# Shaping an antibody against a glyoxalase-family enzyme

The target is a catechol 2,3-dioxygenase-like lactoylglutathione lyase family enzyme from Pseudonocardiaceae, and the binder is an antibody Fv. All structures and binding outcomes here are computed, not measured.

Target: MASGVRIELTAIDCPNPRELAEFYGRLLGWQLIKGREDFLALYDDDGVARLGFQRVQDYRPPTWPTGERPQMLHLDLRVDDLDAEHERTLACGAVVLGEVQGSSKKGWRVYADPAGHPFCLIAD

Starting design: VH: EVQLVESGGGLVQPGGSLRLSCAASGFSIEDYDMHWVRQAPGKGLEWVASIEVSSGSTSYADSVKGRFTISADTSKNTAYLQMNSLRAEDTAVYYCAREVYEGRYTFGFYFDYWGQGTLVTVSS VL: DIQMTQSPSSLSASVGDRVTITCRASQSILKFVAWYQQKPGKAPKLLIYSADKRASGVPSRFSGSRSGTDFTLTISSLQPEDFATYYCQQAVNDPLTFGQGTKVEIK

Predicted starting complex, target first:
Amino acid sequence: MASGVRIELTAIDCPNPRELAEFYGRLLGWQLIKGREDFLALYDDDGVARLGFQRVQDYRPPTWPTGERPQMLHLDLRVDDLDAEHERTLACGAVVLGEVQGSSKKGWRVYADPAGHPFCLIAD
Amino acid sequence: EVQLVESGGGLVQPGGSLRLSCAASGFSIEDYDMHWVRQAPGKGLEWVASIEVSSGSTSYADSVKGRFTISADTSKNTAYLQMNSLRAEDTAVYYCAREVYEGRYTFGFYFDYWGQGTLVTVSS
Amino acid sequence: DIQMTQSPSSLSASVGDRVTITCRASQSILKFVAWYQQKPGKAPKLLIYSADKRASGVPSRFSGSRSGTDFTLTISSLQPEDFATYYCQQAVNDPLTFGQGTKVEIK
């Protein structure tokens, strides 16, 4: 049976919605669109909201790879080649958290976004 | 019934000041972004300023930055435009407009209600 | 800043004519274009939003479309009350910008 429930968007808690939206906009090549001070939505090329960035009071980033606030949810972002995208990913504002696992064309690498959320680039 | 009524326009010398008012009825301005848009005689529409009333966040066109200040008083359900250091090129009809919101995180990208405008003439 | 380049600046047409007005954005604004109608001495009135959706109470002869960064307002059969100036607008990022306007006049 088809469900009447759909994912509207994924919201990412952060201390600065505009800063984080700008990061993912640069990384994904999506245009930043204005929004509210406490919430921004990032839209794909078809005009569909895919990510939200919600201001949270007293924000504390996840810890990596272990610690008091372990990762719960994260993004896996597909690329064709991990090495080819690495320098641009850093230039967008990411911090690398680990070495490539697998190979540059079939593997993954973990980064932190500007709010400290771990995310993966993946290739296969 | 949604209604916006501008007032405070008039004749002023270069370097002078005026304060425009936009009295709203039929809705609470606290729930909306409020805008000023001007139209010089025989010319097109030019966006001037905006305020996200709930947060107090403001934005200005480059042509008016440092000279104009948008504000709101929710107890009077009124938005204002303080215009200082007026120049001849500020001569225009000034409209206030409401930016539409639809849904919790869906922000409007259009103005659904406009006032009738108030004329500002800057002339020696 | 996002420039909205509107053409033509004016046109003359007869009642019953099909009228097409175009607007090009200098960068992607997705589908987030509005069109306004303004009659002399009056405030602008919203016609179309999100490129192709008619505002409430707008006659079906008005339609909008998008191809990439090119946007079109079409009046399928011009009526006497349609002689006005038309503006496109983007509101996706500050500064919000309008096209320079298209005046539609009686031939």

Numbering is sequential along each chain, and binder residues are marked VH or VL. The starting design sits on a target loop, forming salt bridges from VH E99 to target K34 and from VH E52 to target R36. VH F109, VL F32 and VL V92 gather around target I33, while VL S28 and L30 reach target Q31 and D45 respectively.

## The CDR3 loops

Step 1. Does VL D to E at position 94 improve binding?

Result: No, predicted binding is far worse. VL D94, in CDR-L3, only grazes target K34, yet the variant cannot be placed reliably. So faint a contact does not explain the drop.

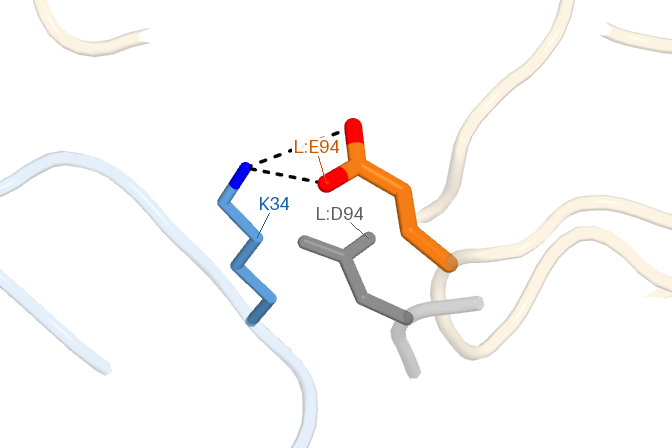
VL D to E at position 94 near target K34, with old side chains gray, new ones orange and target residues blue. The close-ups each come from a single predicted structure, whose polar contacts are dashed; some don't hold up in repeat predictions, and the text doesn't count them.

Step 2. Does VH T to N at position 106 outperform the running best?

Result: Yes, in the prediction, and it is carried forward. VH T106, in CDR-H3, has no consistent partner. The asparagine brushes target Y43, and VH F109 now rests against that ring too, so the benefit may come indirectly from how the loop settles.

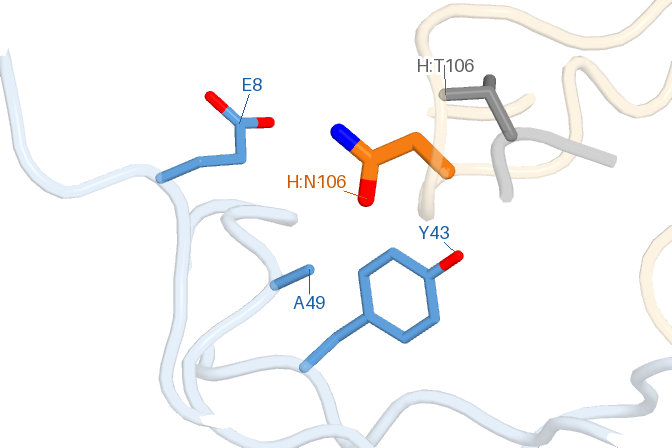
VH T to N at position 106, with target E8, Y43 and A49.

## The VL face and its VH neighbours

Step 3. How is complex formation affected by VL S to R at position 28, A to V at 91 and L to I at 96?

Result: It is predicted to be disfavoured. In CDR-L1, VL R28 trades the serine's hydrogen bonds to target Q31 for a salt bridge with target D45. VL positions 91 and 96 still only skim target K34. VL N93 loses its hydrogen bond to that lysine's backbone and VL L30 leaves target Y43, losses that may outweigh the new charge pair.

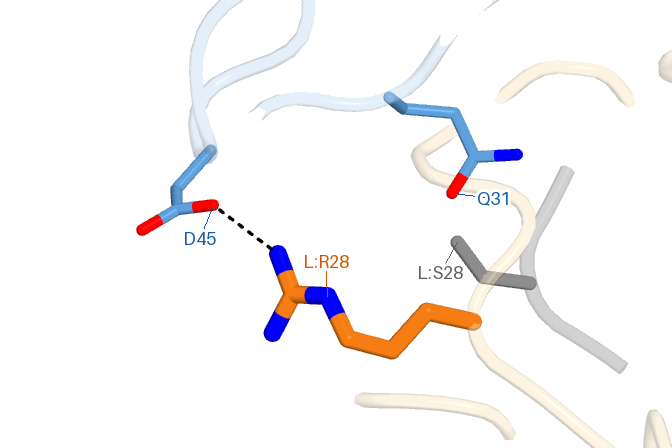
VL S to R at position 28, with target Q31 and D45.

Step 4. Is binding strengthened, weakened or preserved by VH E to D at position 52 with VL L to F at 30, F to V at 32 and D to E at 94?

Result: Greatly weakened, by this estimate, with no dependable pose. A shorter acid in CDR-H2 may struggle to reach target R36, and both CDR-L1 mutations reshape the cover over target I33 and Y43. However, VL E94 alone did as badly, so the others cannot be judged.

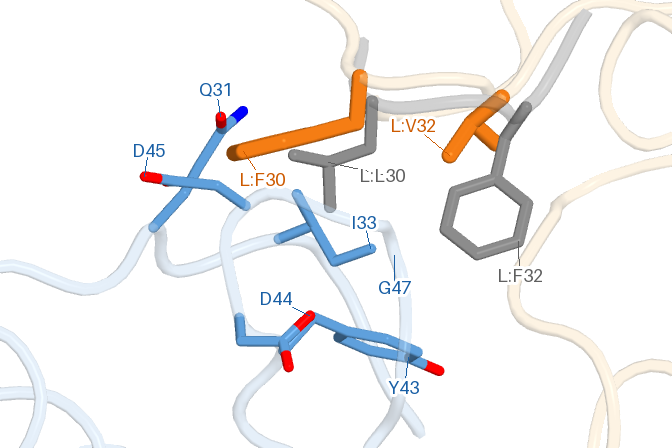
VL L to F at position 30 and F to V at 32, laid onto the earlier pose near target I33, Y43 and G47.

Step 5. Is the variant with VL S to Y at position 28, K to Y at 31 and A to T at 91 a downgrade?

Result: Yes, a large predicted downgrade, with its placement unresolved. VL S28 had hydrogen-bonded to target Q31, while VL K31 lightly met target D46 and G47, and VL A91 target K34. The added rings may crowd CDR-L1, though no mutation is isolated.

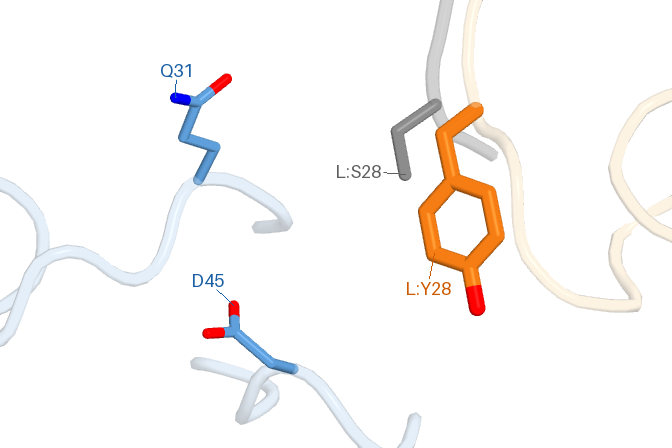
VL S to Y at position 28, with target Q31 and D45.

Step 6. Is binding improved by VH E to P at position 30 and F to V at 109, with VL A to N at 91 and N to S at 93?

Result: No, it is predicted to be worse. VH F109 had lain against target I33, K34 and Y43, and valine keeps none of this, with nothing replacing it. VL S93 drops the hydrogen bond to target K34's backbone. VH P30 gives up a faint touch on target R36, and VL N91 stays peripheral.

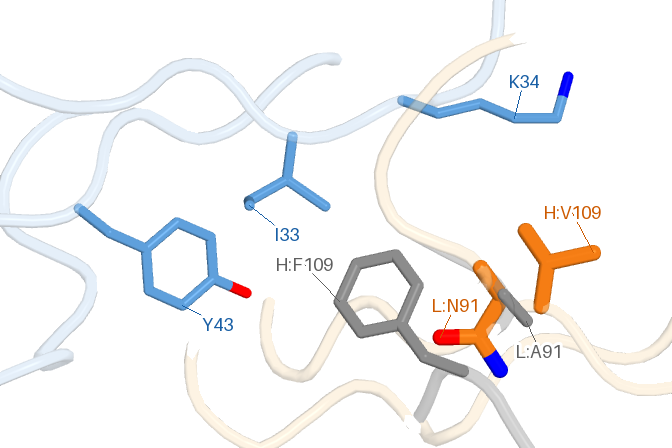
VH F to V at position 109 and VL A to N at 91, with target I33, K34 and Y43.

Step 7. Does the variant with VH S to R at position 55, N to M at 106 and F to E at 107, plus VL N to Q at 93, outperform the running best?

Result: No, it underperforms in the prediction. VH R55 pairs with target E37 but also approaches the target's own positive R55. VH F107's packing against target G35 and R36 disappears, and the other new side chains find no lasting partners. Even an added salt bridge from VL D94 to target K34 apparently fails to compensate.

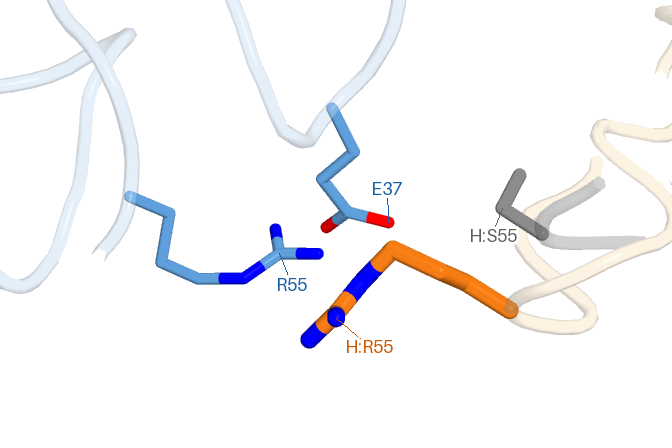
VH S to R at position 55, with target E37 and R55.

## Around target K34 and R36

Step 8. What happens to complex formation with VL A to V at position 91, V to A at 92, N to T at 93 and D to Y at 94?

Result: It is predicted to be favoured, and this becomes the running best. VL Y94 lies against target K34, which the aspartate only grazed. VL A92 gives up packing on target I33 but keeps the backbone hydrogen bond with that lysine. VL T93 loses its own bond there and brushes target Q31 and L32, while VL V91 remains marginal. A ring against the lysine's hydrocarbon stem plausibly helps, but the credit belongs to the group.

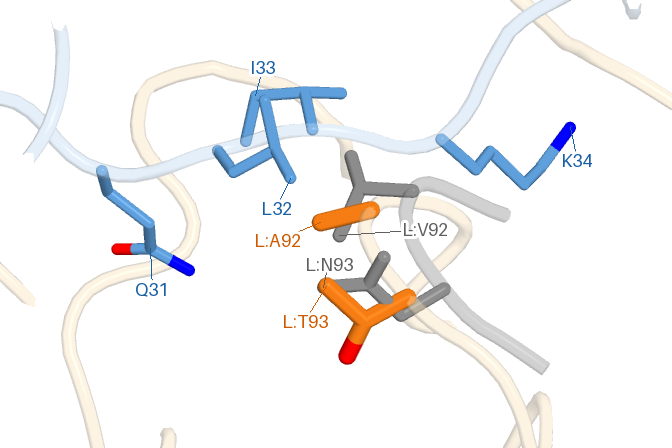
VL N to T at position 93 and V to A at 92, with target Q31, L32, I33 and K34.

Step 9. Do VH E to K at position 52, S to H at 55 and F to W at 109 strengthen, weaken or preserve binding?

Result: They weaken it greatly, by this estimate, and no reliable complex emerges. VH E52 had paired with target R36 and hydrogen-bonded to target E37's backbone, so a lysine would likely face repulsion from the arginine. The other mutations add bulk against target E37, I33 and K34 and may contribute.

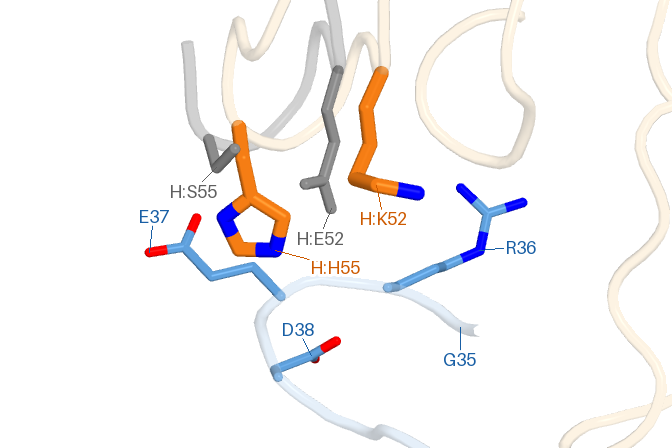
VH E to K at position 52 and S to H at 55, with target R36, E37 and D38.

Step 10. Are VH S to Y at position 57 and Y to W at 101, with VL S to Y at 28, a downgrade?

Result: Yes, a steep predicted one, without a trustworthy pose. VH Y101 had hydrogen-bonded to target K34 while lying on G35 and R36, and tryptophan lacks its hydroxyl. VH S57 only skirted target E37. VL Y28 also featured in step 5, so the blame is uncertain.

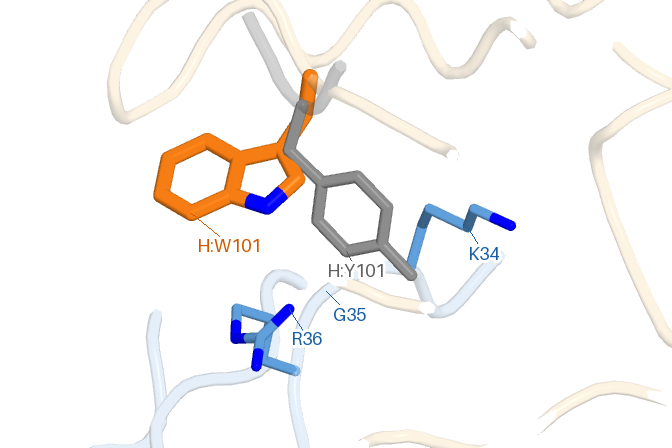
VH Y to W at position 101, with target K34, G35 and R36.

## The Q31 edge

Step 11. Do VH S to L at position 54, with VL S to R at 28 and F to Y at 32, improve binding?

Result: No, predicted binding falls. Leucine cannot keep VH S54's hydrogen bond to target R36, and VL Y32 holds target I33 but loses Y43. VL R28 again bridges to target D45, this time retaining the backbone bond to Q31, and again the variant falls short.

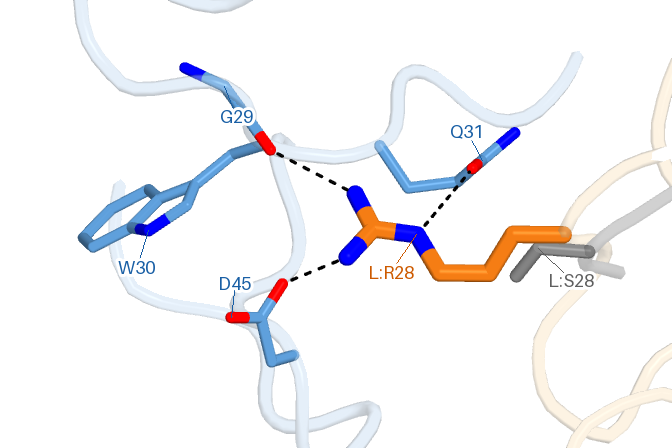
VL S to R at position 28, with target Q31 and D45.

Step 12. Does VL I to R at position 29 outperform the running best?

Result: No, it is predicted to underperform badly, and its position on the target is uncertain. VL I29 hardly meets target Q31, so contacts explain little. This position commonly points inward to support CDR-L1, where a charge could be disruptive.

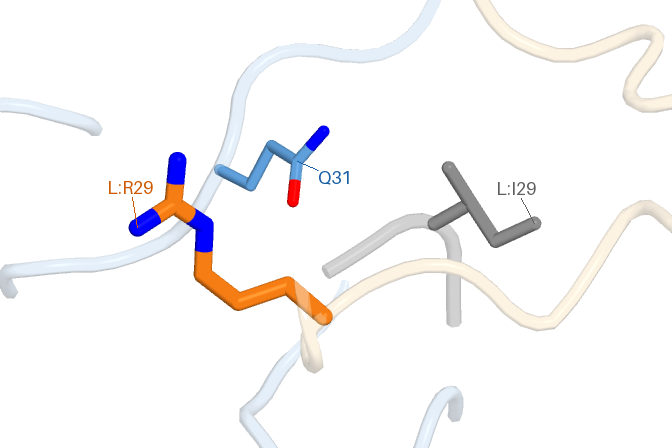
VL I to R at position 29, laid onto the earlier pose near target Q31.

## Around target I33 and Y43

Step 13. How does complex formation respond to VH N to T at position 106, with VL L to I at 30, A to V at 92 and Y to D at 94?

Result: It is predicted to be disfavoured. VL I30 leaves target I33, Y43 and G47 for Q31, perhaps because its branching fits differently. The other mutations restore starting residues: VH T106 rests on target R36 and VL V92 regains target I33, but the tyrosine's packing on target K34 is gone.

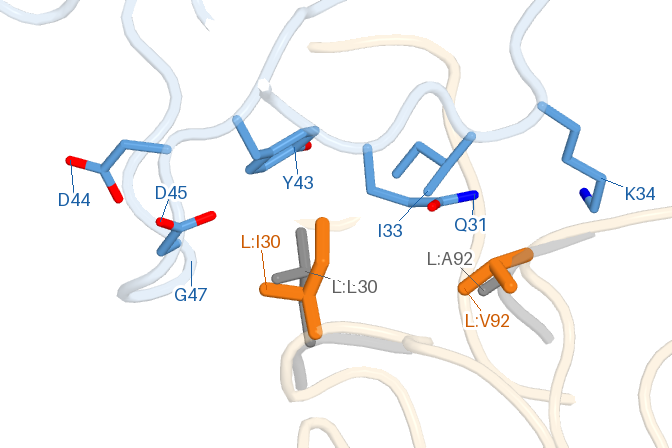
VL L to I at position 30 and A to V at 92, with target Q31, I33, K34 and Y43.

Step 14. Is binding strengthened, weakened or preserved by VH F to H at position 107, G to P at 108 and F to L at 109?

Result: Strengthened, by this estimate, and all are carried forward. VH H107 stacks against and hydrogen-bonds to target Y43, which the phenylalanine by now only brushed. VH P108 takes over target I33 and K34 as VH L109 withdraws, and may also stiffen CDR-H3. VH D31, R104 and N106 gain hydrogen bonds to target R36, Q54 and D38 respectively, although VH S54 loses its bond to target R36.

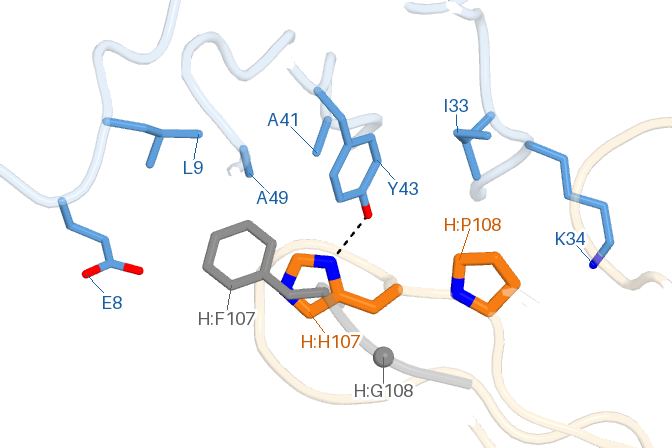
VH F to H at position 107 and G to P at 108, with target I33, K34 and Y43.

Step 15. Are VH D to S at position 33 and R to N at 104, with VL V to Y at 91, a downgrade?

Result: Yes, a large predicted downgrade, with no convincing placement. Serine removes the salt bridge from VH D33, in CDR-H1, to target R36. Asparagine may not reach target Q54 as VH R104 did, and VL Y91 adds bulk near target K34. Any of these could be responsible.

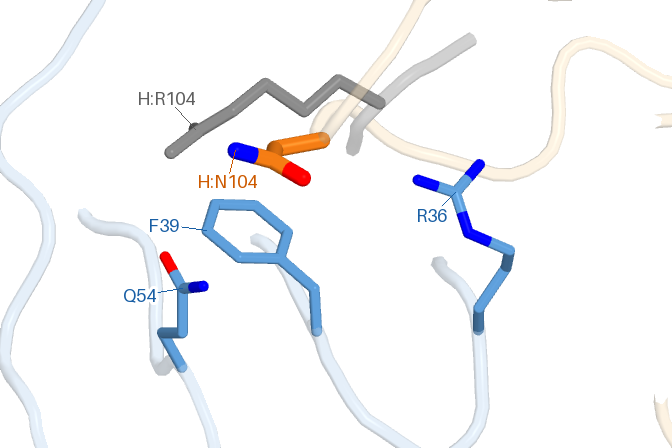
VH R to N at position 104, with target R36, F39 and Q54.

## What this target wants

The overall best is the step 14 design, which also carries the mutations from steps 2 and 8. Its interface is modelled confidently, and it is predicted to bind far better than the start.

Final design: VH: EVQLVESGGGLVQPGGSLRLSCAASGFSIEDYDMHWVRQAPGKGLEWVASIEVSSGSTSYADSVKGRFTISADTSKNTAYLQMNSLRAEDTAVYYCAREVYEGRYNHPLYFDYWGQGTLVTVSS VL: DIQMTQSPSSLSASVGDRVTITCRASQSILKFVAWYQQKPGKAPKLLIYSADKRASGVPSRFSGSRSGTDFTLTISSLQPEDFATYYCQQVATYPLTFGQGTKVEIK

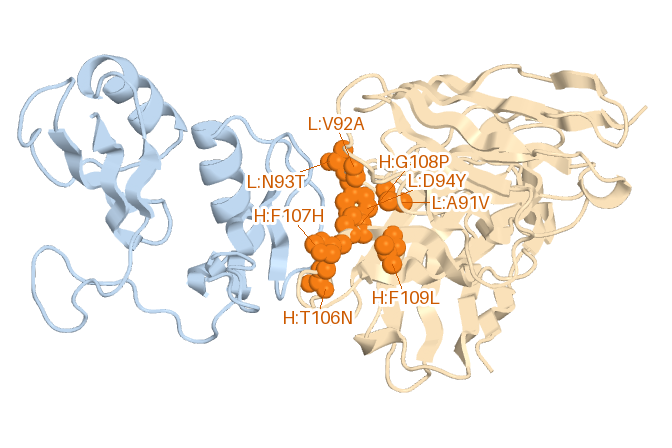
The final complex, with the target pale blue, the binder pale orange and side chains that differ from the start as orange spheres.

The predictions favour surrounding target K34 and R36 with both charge and packing. Target K34 takes an acid at VH 99, a hydroxyl from VH Y101, rings at VL Y94 and VH P108, and a backbone bond from VL 92. Target R36 takes acids at VH 33 and 52.

Target I33 and Y43 suit hydrophobic cover from VL L30 and F32, with a polar ring at VH 107 meeting the tyrosine. VH N106 and R104 add hydrogen bonds to target D38 and Q54. VH 109 can shrink when VH P108 covers for it.

The predictions disfavour E at VL 94 and R at VL 29, each tested alone. Evidence from grouped mutations also argues against bulky residues at VL 28, removing the acids facing target R36, and gaining peripheral salt bridges at the cost of packing.